# Mutations in a nanobody facing the RelE endonuclease

## The starting design and how it sits

The target is RelE from Cohnella, the mRNA-degrading toxin of the RelBE toxin-antitoxin system. The binder is a nanobody, and both chains are numbered sequentially.

Target sequence: MYSVRFSSKRVEKEVKCLEKKDRVIAEAVFEELMKEPRPAKYQYEQLLCNSVVKKLKAGRVRIFYMINENLKEIVVGRVCYRTSNTYQCEPSSWFRGVVA

Starting binder sequence: QVQLVESGGGLVQAGGSLRLSCAASGLTLGYRKSGWFRQAPGKEREFVAAISLTGITEYADSVKGRFTISRDNSKNTQYLQMNSLKPEDTAVYYCAAGRAGDLSDERTYDYWGQGTQVTVSS

Folding the sequences together gives this model.
Amino acid sequence: MYSVRFSSKRVEKEVKCLEKKDRVIAEAVFEELMKEPRPAKYQYEQLLCNSVVKKLKAGRVRIFYMINENLKEIVVGRVCYRTSNTYQCEPSSWFRGVVA
Amino acid sequence: QVQLVESGGGLVQAGGSLRLSCAASGLTLGYRKSGWFRQAPGKEREFVAAISLTGITEYADSVKGRFTISRDNSKNTQYLQMNSLKPEDTAVYYCAAGRAGDLSDERTYDYWGQGTQVTVSS
């Protein structure tokens, strides 16, 4: 199984700011990623600007994460609601300080 | 053979502190949510505090600011630090662990300890 952690306290705040039903959905996604880091159950995409960052869609929630295969670790770098904002392609700030 | 074993309960005067521990075997607490529920005589069991698999905490309103839940994954143990105890905190405290879900919903907890008595005298 993989461990799941947040890249920073910012991500914890992002999850806590979700409505309760969406926070439950996010935690269910984290549990699934521990078992299967590339789940077929959820729609996910490779970001065009960063091929190592995965974007996962679960209802209104978007979860951005990286997989550290050597440490068997999932690092969650951003959690947010659906948006059309192009700033979604700035993953380096979401994972600042993460050792791959 | 999952086992959750509580310890640290007892008798304490109002205003005092206790720390409850829950040691797990047969499952890894770091892969699950875990928490504490309590039941006073003649009352329904109620949510106290929980910590998600990612470390996010939730507290019942009646204990916010007084109780702190934590988890030590290296010891496979969770803790409930209870400060500023009041007579109304008197109850049997149960450790629980479960699958992802609403932290405060006892129906989403699959494993339960035997409970430990906390008695707060006035």

All structures and outcomes here are computed: each result is a predicted change in binding, and none has been measured.

In the model, the nanobody sits mainly on target helices, with the strand residues Val4 and Phe6 and the loop residue Met1 nearby. From CDR1, binder Tyr31 lies against target Met1 and Met34. In CDR2, Ser52 hydrogen-bonds to target Glu27, Leu53 covers Glu31 and Met34, and Thr54 touches Phe6 and Phe30 while hydrogen-bonding to Glu27. Ile56 rests on Phe6, Val15 and Lys16, and Glu58 forms a salt bridge with Lys20. In CDR3, Ala100 contacts Glu27, Ala28 and Glu31, and its backbone hydrogen-bonds to Glu31. Asp102 and Ser104 both reach Lys20, the former by a salt bridge and the latter by a hydrogen bond.

Each mutant below is compared with the running best, which changes only when a mutant is predicted to improve on it.

## p.Leu53Ile

This CDR2 mutation exchanges one branched nonpolar side chain for another. Leu53 touches target Glu31 and Met34. Predicted binding is essentially unchanged, and the starting design remains the running best. Ile53 keeps both contacts and adds Phe30. The likely reason for the small effect is that size and polarity hardly change.

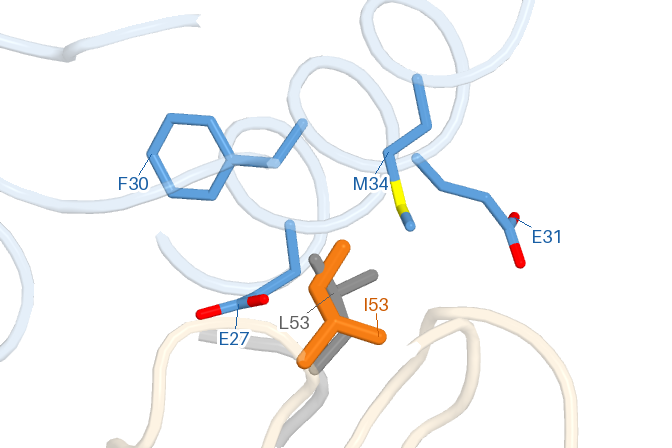
Close-up of p.Leu53Ile, with the old side chain in gray, the new one in orange and target residues Glu27, Phe30, Glu31 and Met34 in blue. These views use one predicted model apiece and draw its polar contacts as dashes; the description keeps to bonds found in a majority of the models.

## p.Tyr31Ser/p.Gly101Ile/p.Ser104Glu

Three mutations arrive together. Tyr31 touches target Met1 and Met34, Gly101 only grazes Val24, and Ser104 hydrogen-bonds to Lys20. The mutant is expected to be a much weaker binder and is not carried forward. The model finds no reliable placement for it, so no new contacts can be read. Losing the aromatic ring at position 31 may contribute, but the three effects cannot be separated.

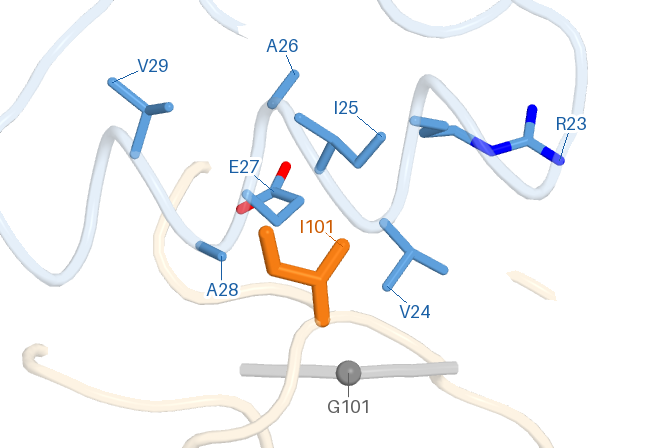
Close-up of p.Gly101Ile, laid onto the earlier design's pose, with target residues Arg23 to Val29.

## p.Thr54Val

Thr54, in CDR2, touches target Phe6 and Phe30 and hydrogen-bonds to Glu27. Valine is similar in size but cannot make that side-chain hydrogen bond. The mutant is predicted to bind more tightly and becomes the running best. Val54 keeps both phenylalanines and adds Val4, while Leu53 gains Glu27 and Ala100 loses Ala28. A compact nonpolar side chain probably suits this greasy patch well enough to offset the lost hydrogen bond.

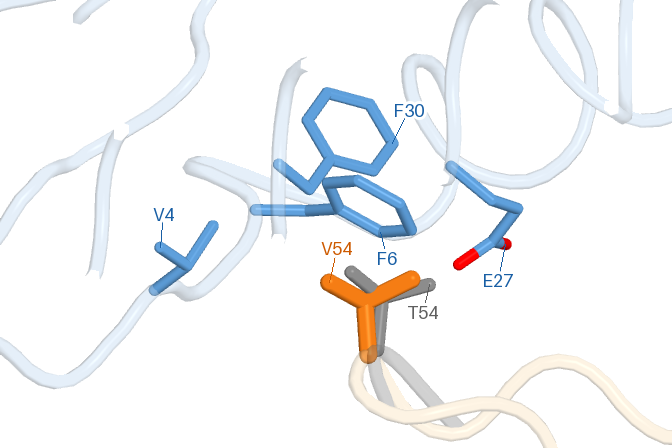
Close-up of p.Thr54Val with target residues Val4, Phe6, Glu27 and Phe30.

## p.Ala100Thr

In the running best, Ala100 lies against target Glu27 and Glu31, and its backbone hydrogen-bonds to Glu31. The mutation adds a slightly larger, polar side chain to this CDR3 position. Predicted affinity is lower, so Ala100 stays. Thr100 nevertheless touches Glu27, Ala28 and Glu31 and forms a hydrogen bond to Glu31. These contacts look at least as rich as before and do not explain the loss.

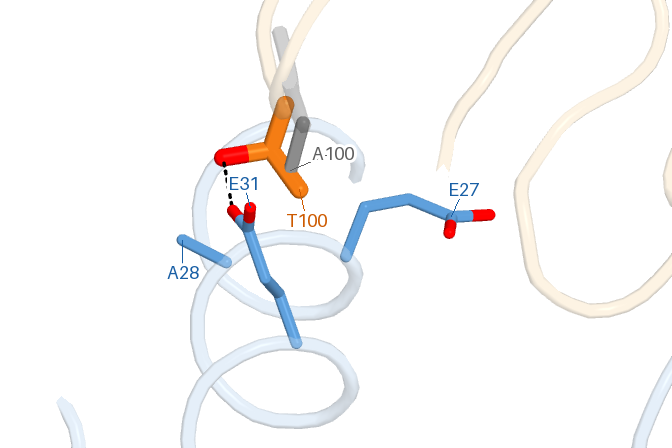
Close-up of p.Ala100Thr with target residues Glu27, Ala28 and Glu31.

## p.Ser52Tyr

Ser52 is a small CDR2 residue that hydrogen-bonds to target Glu27. Tyrosine brings a large aromatic ring to the same place, here beside Val54. The modelled interface deteriorates severely, and the running best keeps Ser52. No dependable position emerges for the mutant. The added bulk may be hard to accommodate in this particular sequence.

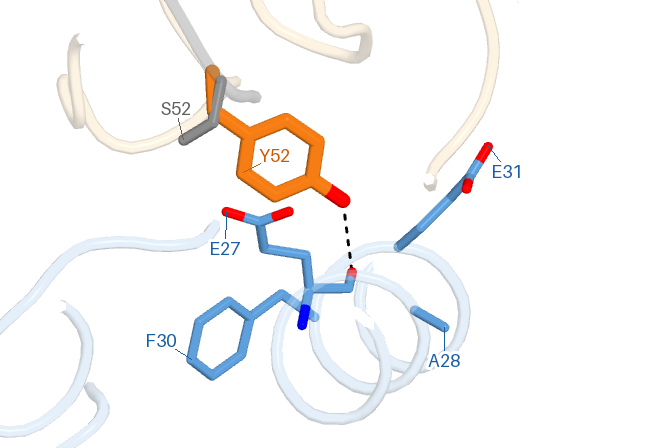
Close-up of p.Ser52Tyr with target residues Glu27, Ala28, Phe30 and Glu31.

## p.Ile56His

Ile56 fills a site in CDR2 bounded by target Phe6, Glu12, Val15 and Lys16. Histidine replaces its nonpolar side chain with a polar ring. The mutant is predicted to bind far more weakly, and Ile56 is retained. Its pose is unresolved, leaving no replacement contacts to compare. A polar side chain is probably a poor substitute next to Phe6 and Val15.

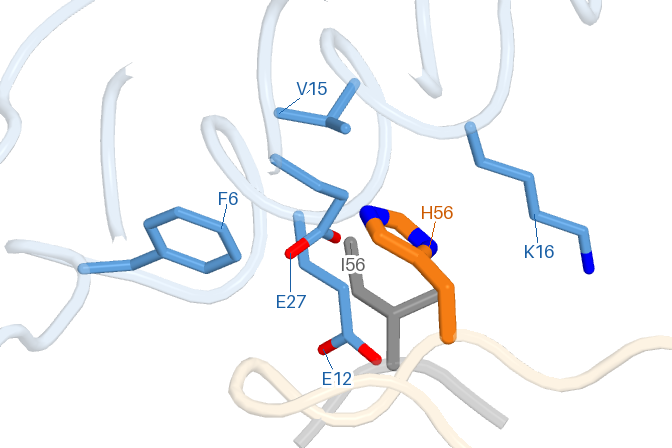
Close-up of p.Ile56His with target residues Phe6, Glu12, Val15, Lys16 and Glu27.

## p.Tyr31Phe

This CDR1 mutation removes only the hydroxyl group of Tyr31, whose side chain lies against target Met1 and Met34. Predicted binding stays about level, and the running best is not replaced. Phe31 touches the same two methionines. The ring therefore seems to supply most of what matters here, with the hydroxyl adding little.

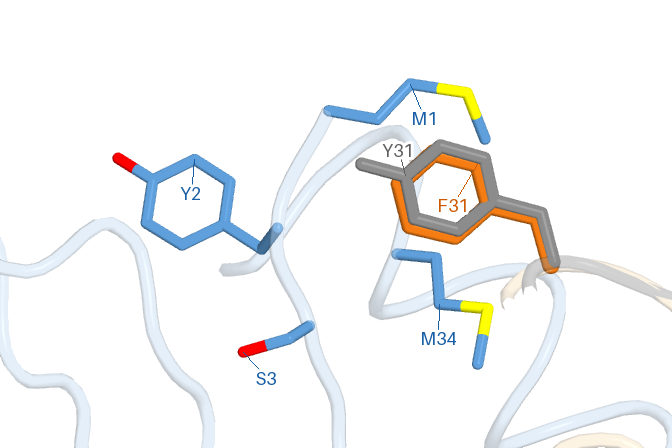
Close-up of p.Tyr31Phe with target residues Met1, Tyr2, Ser3 and Met34.

## p.Ser52Tyr/p.Val54Thr/p.Arg99Lys

Tyrosine returns to position 52, now with Val54 reverted to the starting threonine and Arg99 changed to lysine. Beforehand, Ser52 hydrogen-bonds to target Glu27, Val54 touches Val4, Phe6 and Phe30, and Arg99 skims Glu31. Predicted binding is improved, and this triple mutant becomes the running best.

Tyr52 now lies against Glu27. Thr54 touches Phe6, Glu27 and Phe30 and regains its hydrogen bond to Glu27, while Lys99 still only skims Glu31. Leu53 and Ala100 give up contact with Glu27, and Ala100 regains Ala28. Tyr52 may be tolerated better beside Thr54 than beside Val54, but Lys99 changes too, so the gain belongs to the combination.

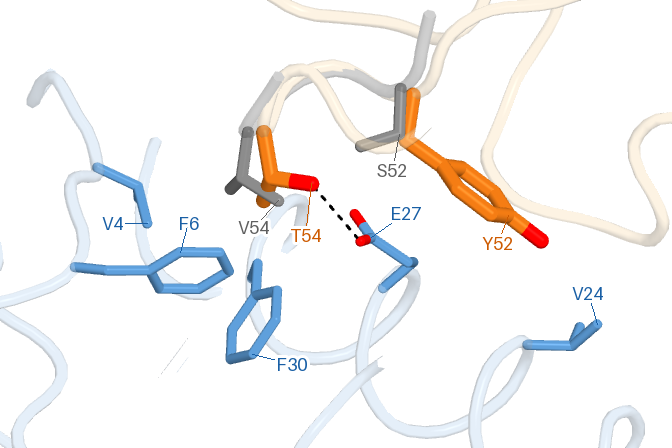
Close-up of p.Val54Thr and p.Ser52Tyr with target residues Val4, Phe6, Val24, Glu27 and Phe30.

## p.Gly30Met/p.Lys99His/p.Ala100Phe

Gly30 makes slight contact with target Met34, and Lys99 with Glu31. Ala100 sits on Ala28, with its backbone hydrogen-bonded to Glu31. All three change at once. Predicted affinity is much lower, and the running best stands.

Met30 finds no lasting partner on the target. His99 gains a hydrogen bond to Glu31, Phe100 touches Ala28 and Glu31, and Asp102 gains packing against Lys20. The backbone hydrogen bond at position 100 is absent, which may contribute to the loss, though the mutations are not isolated.

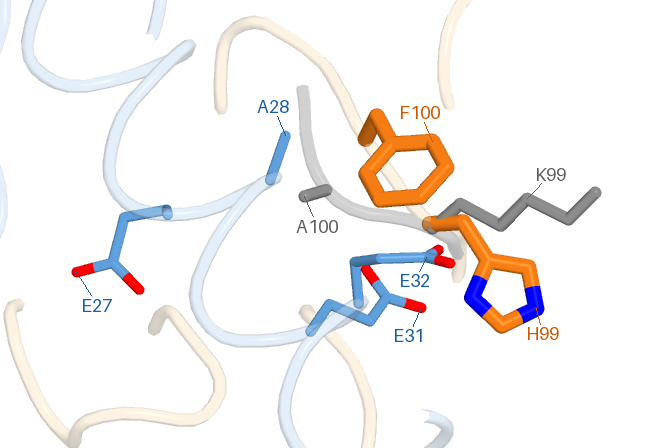
Close-up of p.Ala100Phe and p.Lys99His with target residues Glu27, Ala28, Glu31 and Glu32.

## p.Ile56Ala

Here Ile56 is cut back to a much smaller nonpolar side chain. The isoleucine contacts target Phe6, Glu12, Val15 and Lys16. The mutant is expected to be a far weaker binder, and Ile56 remains. No trustworthy pose is available. Alanine is nonpolar but probably too small to fill the space isoleucine occupies.

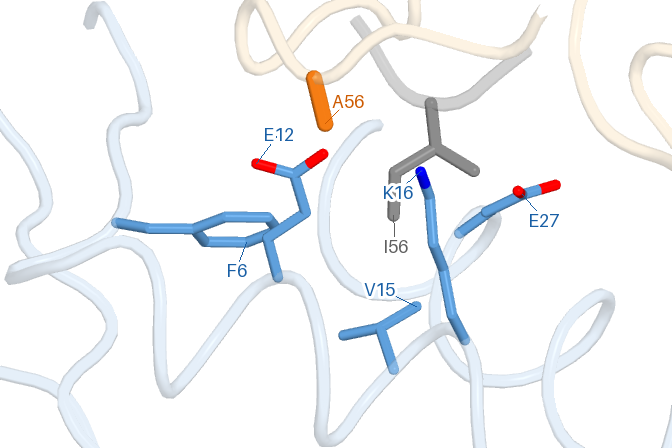
Close-up of p.Ile56Ala with target residues Phe6, Glu12, Val15, Lys16 and Glu27.

## p.Leu53Trp/p.Lys99Arg/p.Asp102Met

Leu53 touches target Phe30, Glu31 and Met34, Lys99 brushes Glu31, and Asp102 forms a salt bridge with Lys20. The mutations enlarge the first, keep the charge of the second and remove the charge of the third. Predicted binding is greatly reduced, and the mutant is dropped. Its placement is uncertain. Loss of the charge pairing with Lys20 is a plausible contributor, but the bulky Trp53 could also matter.

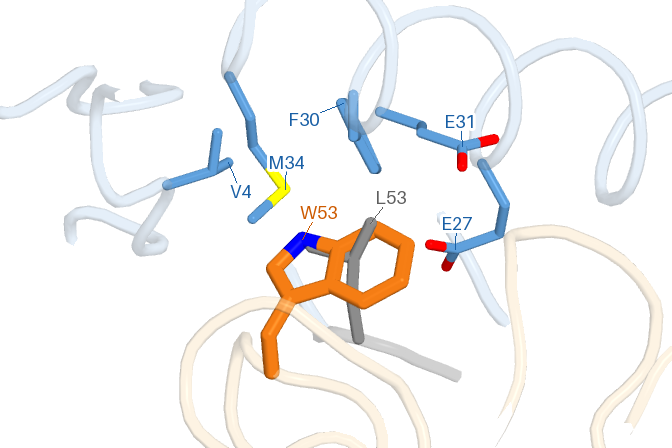
Close-up of p.Leu53Trp with target residues Val4, Glu27, Phe30, Glu31 and Met34.

## p.Tyr52Arg/p.Gly98Ala/p.Ala100Glu

Tyr52 lies against target Glu27, Gly98 has no lasting contact, and Ala100 sits on Ala28 with its backbone hydrogen-bonded to Glu31. The modelled interface deteriorates markedly, leaving the running best in place. The mutant has no well-defined pose. Glu100 would put negative charge near the target's own Glu31, a likely source of repulsion, although its share of the loss is unknown.

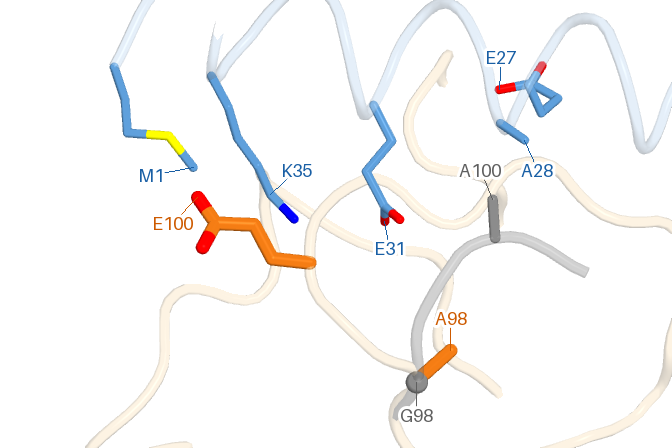
Close-up of p.Ala100Glu and p.Gly98Ala, laid onto the earlier design's pose, with target residues Met1, Glu27, Ala28, Glu31 and Lys35.

## p.Thr54Ile

Thr54 touches target Phe6, Glu27 and Phe30 and hydrogen-bonds to Glu27. Isoleucine is larger and nonpolar. The mutant is predicted to bind much more weakly, so Thr54 is kept. The model does not settle on a pose. Beside Tyr52, the extra bulk and the lost hydrogen-bonding group may both count against isoleucine.

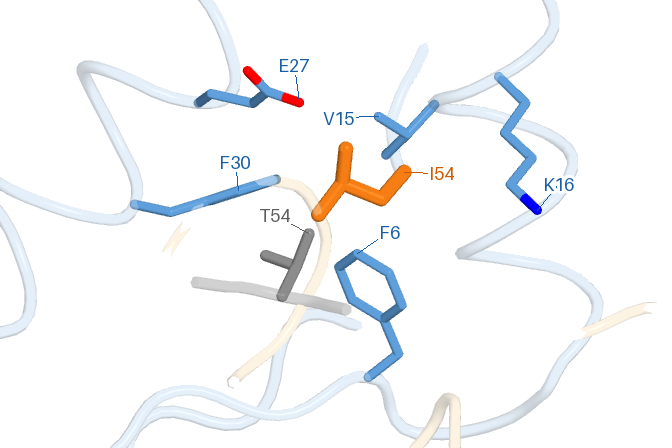
Close-up of p.Thr54Ile with target residues Phe6, Val15, Lys16, Glu27 and Phe30.

## p.Tyr52Ser/p.Lys99Arg/p.Ala100Pro

Two of these mutations restore starting residues, so the mutant equals the starting design plus Pro100. Tyr52 lies against target Glu27, Lys99 barely meets Glu31, and Ala100 contacts Ala28 and hydrogen-bonds to Glu31 through its backbone. Predicted affinity is far lower, and the running best is unchanged.

Ser52 recovers its hydrogen bond to Glu27, Arg99 has no lasting contact, and Pro100 touches Glu27, Ala28 and Glu31. Asp102 gains packing against Lys20, while Ile56 loses Glu12. The missing backbone hydrogen bond at position 100 may hurt, but the two reversions may also account for part of the drop.

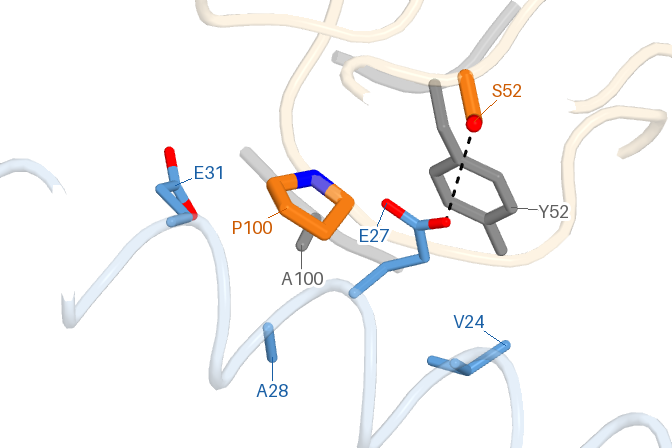
Close-up of p.Ala100Pro and p.Tyr52Ser with target residues Val24, Glu27, Ala28 and Glu31.

## p.Tyr52Lys/p.Gly101Arg/p.Ser104Arg

This mutant adds three positive charges. Tyr52 lies against target Glu27, Gly101 grazes Val24, and Ser104 hydrogen-bonds to Lys20. It is expected to be a much weaker binder and is set aside. No stable arrangement is modelled. Arg104 would face the like-charged Lys20, which may contribute, but the mutations are not tested separately.

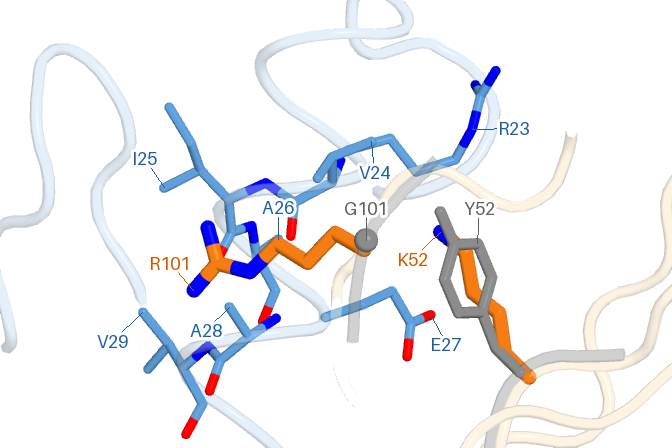
Close-up of p.Tyr52Lys and p.Gly101Arg, laid onto the earlier design's pose, with target residues Arg23 to Val29.

## p.Tyr31Lys/p.Thr54Val/p.Gly101Ile

Tyr31 touches target Met1 and Met34, Thr54 meets Phe6, Glu27 and Phe30 and hydrogen-bonds to Glu27, and Gly101 makes minimal contact with Val24. Predicted binding is severely reduced, and the mutant is not adopted. Its position on the target is unresolved. Swapping an aromatic ring for a charged chain beside two methionines is a likely handicap, though the other mutations may share the blame.

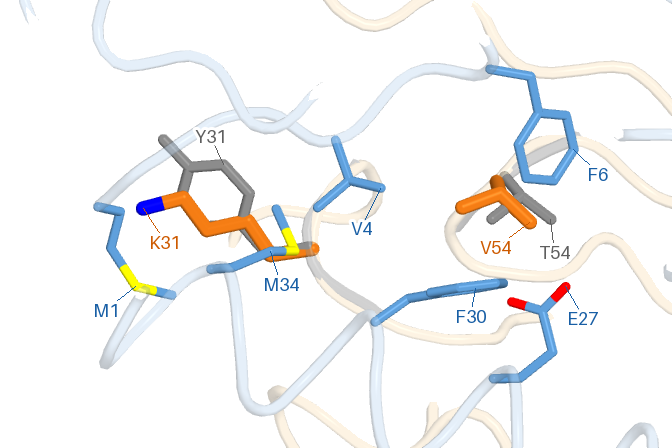
Close-up of p.Thr54Val and p.Tyr31Lys, laid onto the earlier design's pose, with target residues Met1, Val4, Phe6, Glu27, Phe30 and Met34.

## The final design

The overall best is the mutant carrying p.Ser52Tyr/p.Arg99Lys relative to the start, with Thr54 back in place. It is predicted to bind far more tightly than the starting design.

Final binder sequence: QVQLVESGGGLVQAGGSLRLSCAASGLTLGYRKSGWFRQAPGKEREFVAAIYLTGITEYADSVKGRFTISRDNSKNTQYLQMNSLKPEDTAVYYCAAGKAGDLSDERTYDYWGQGTQVTVSS

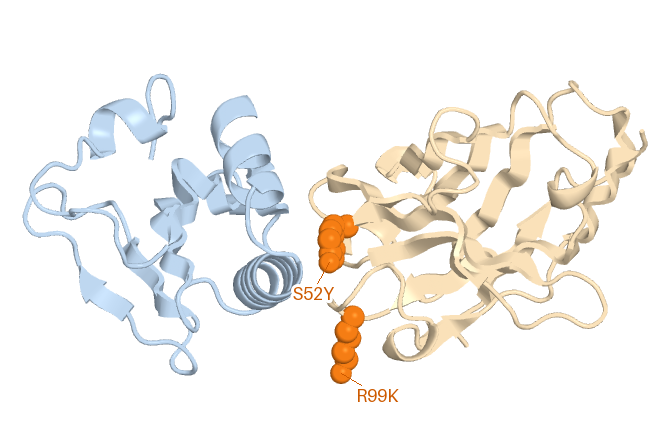
The whole final complex, with the target in pale blue, the binder in pale orange and the side chains that differ from the start as orange spheres.

## What this target wants from a binder

The predictions favor a nonpolar CDR2 centered on Ile56. This position has the clearest requirement: both histidine and alanine fail on their own, so it calls for a side chain that is nonpolar and also large enough to meet Phe6 and Val15. At position 53, leucine and isoleucine serve about equally; tryptophan appears only in a failed combination.

Position 31 favors an aromatic ring against Met1 and Met34, with or without the hydroxyl. Serine and lysine are doubtful there, having been tried only alongside other mutations.

Positions 52 and 54 are best chosen together. Valine at 54 helps beside Ser52, whereas the final design pairs Tyr52 with Thr54. Tyr52 beside Val54 fares badly, as does Ile54 beside Tyr52. The part played by Lys99 remains open.

Position 100 favors alanine, whose backbone hydrogen-bonds to Glu31. Threonine alone is worse, and phenylalanine, glutamate and proline occur only in failed combinations.

Lys20 calls for negative or hydrogen-bonding partners, supplied by Glu58, Asp102 and Ser104. Glu58 is never varied, and changes at 102 and 104 are never isolated, so keeping all three is the cautious choice. The same caution applies to Gly101, where larger side chains appear only in mutants that fail.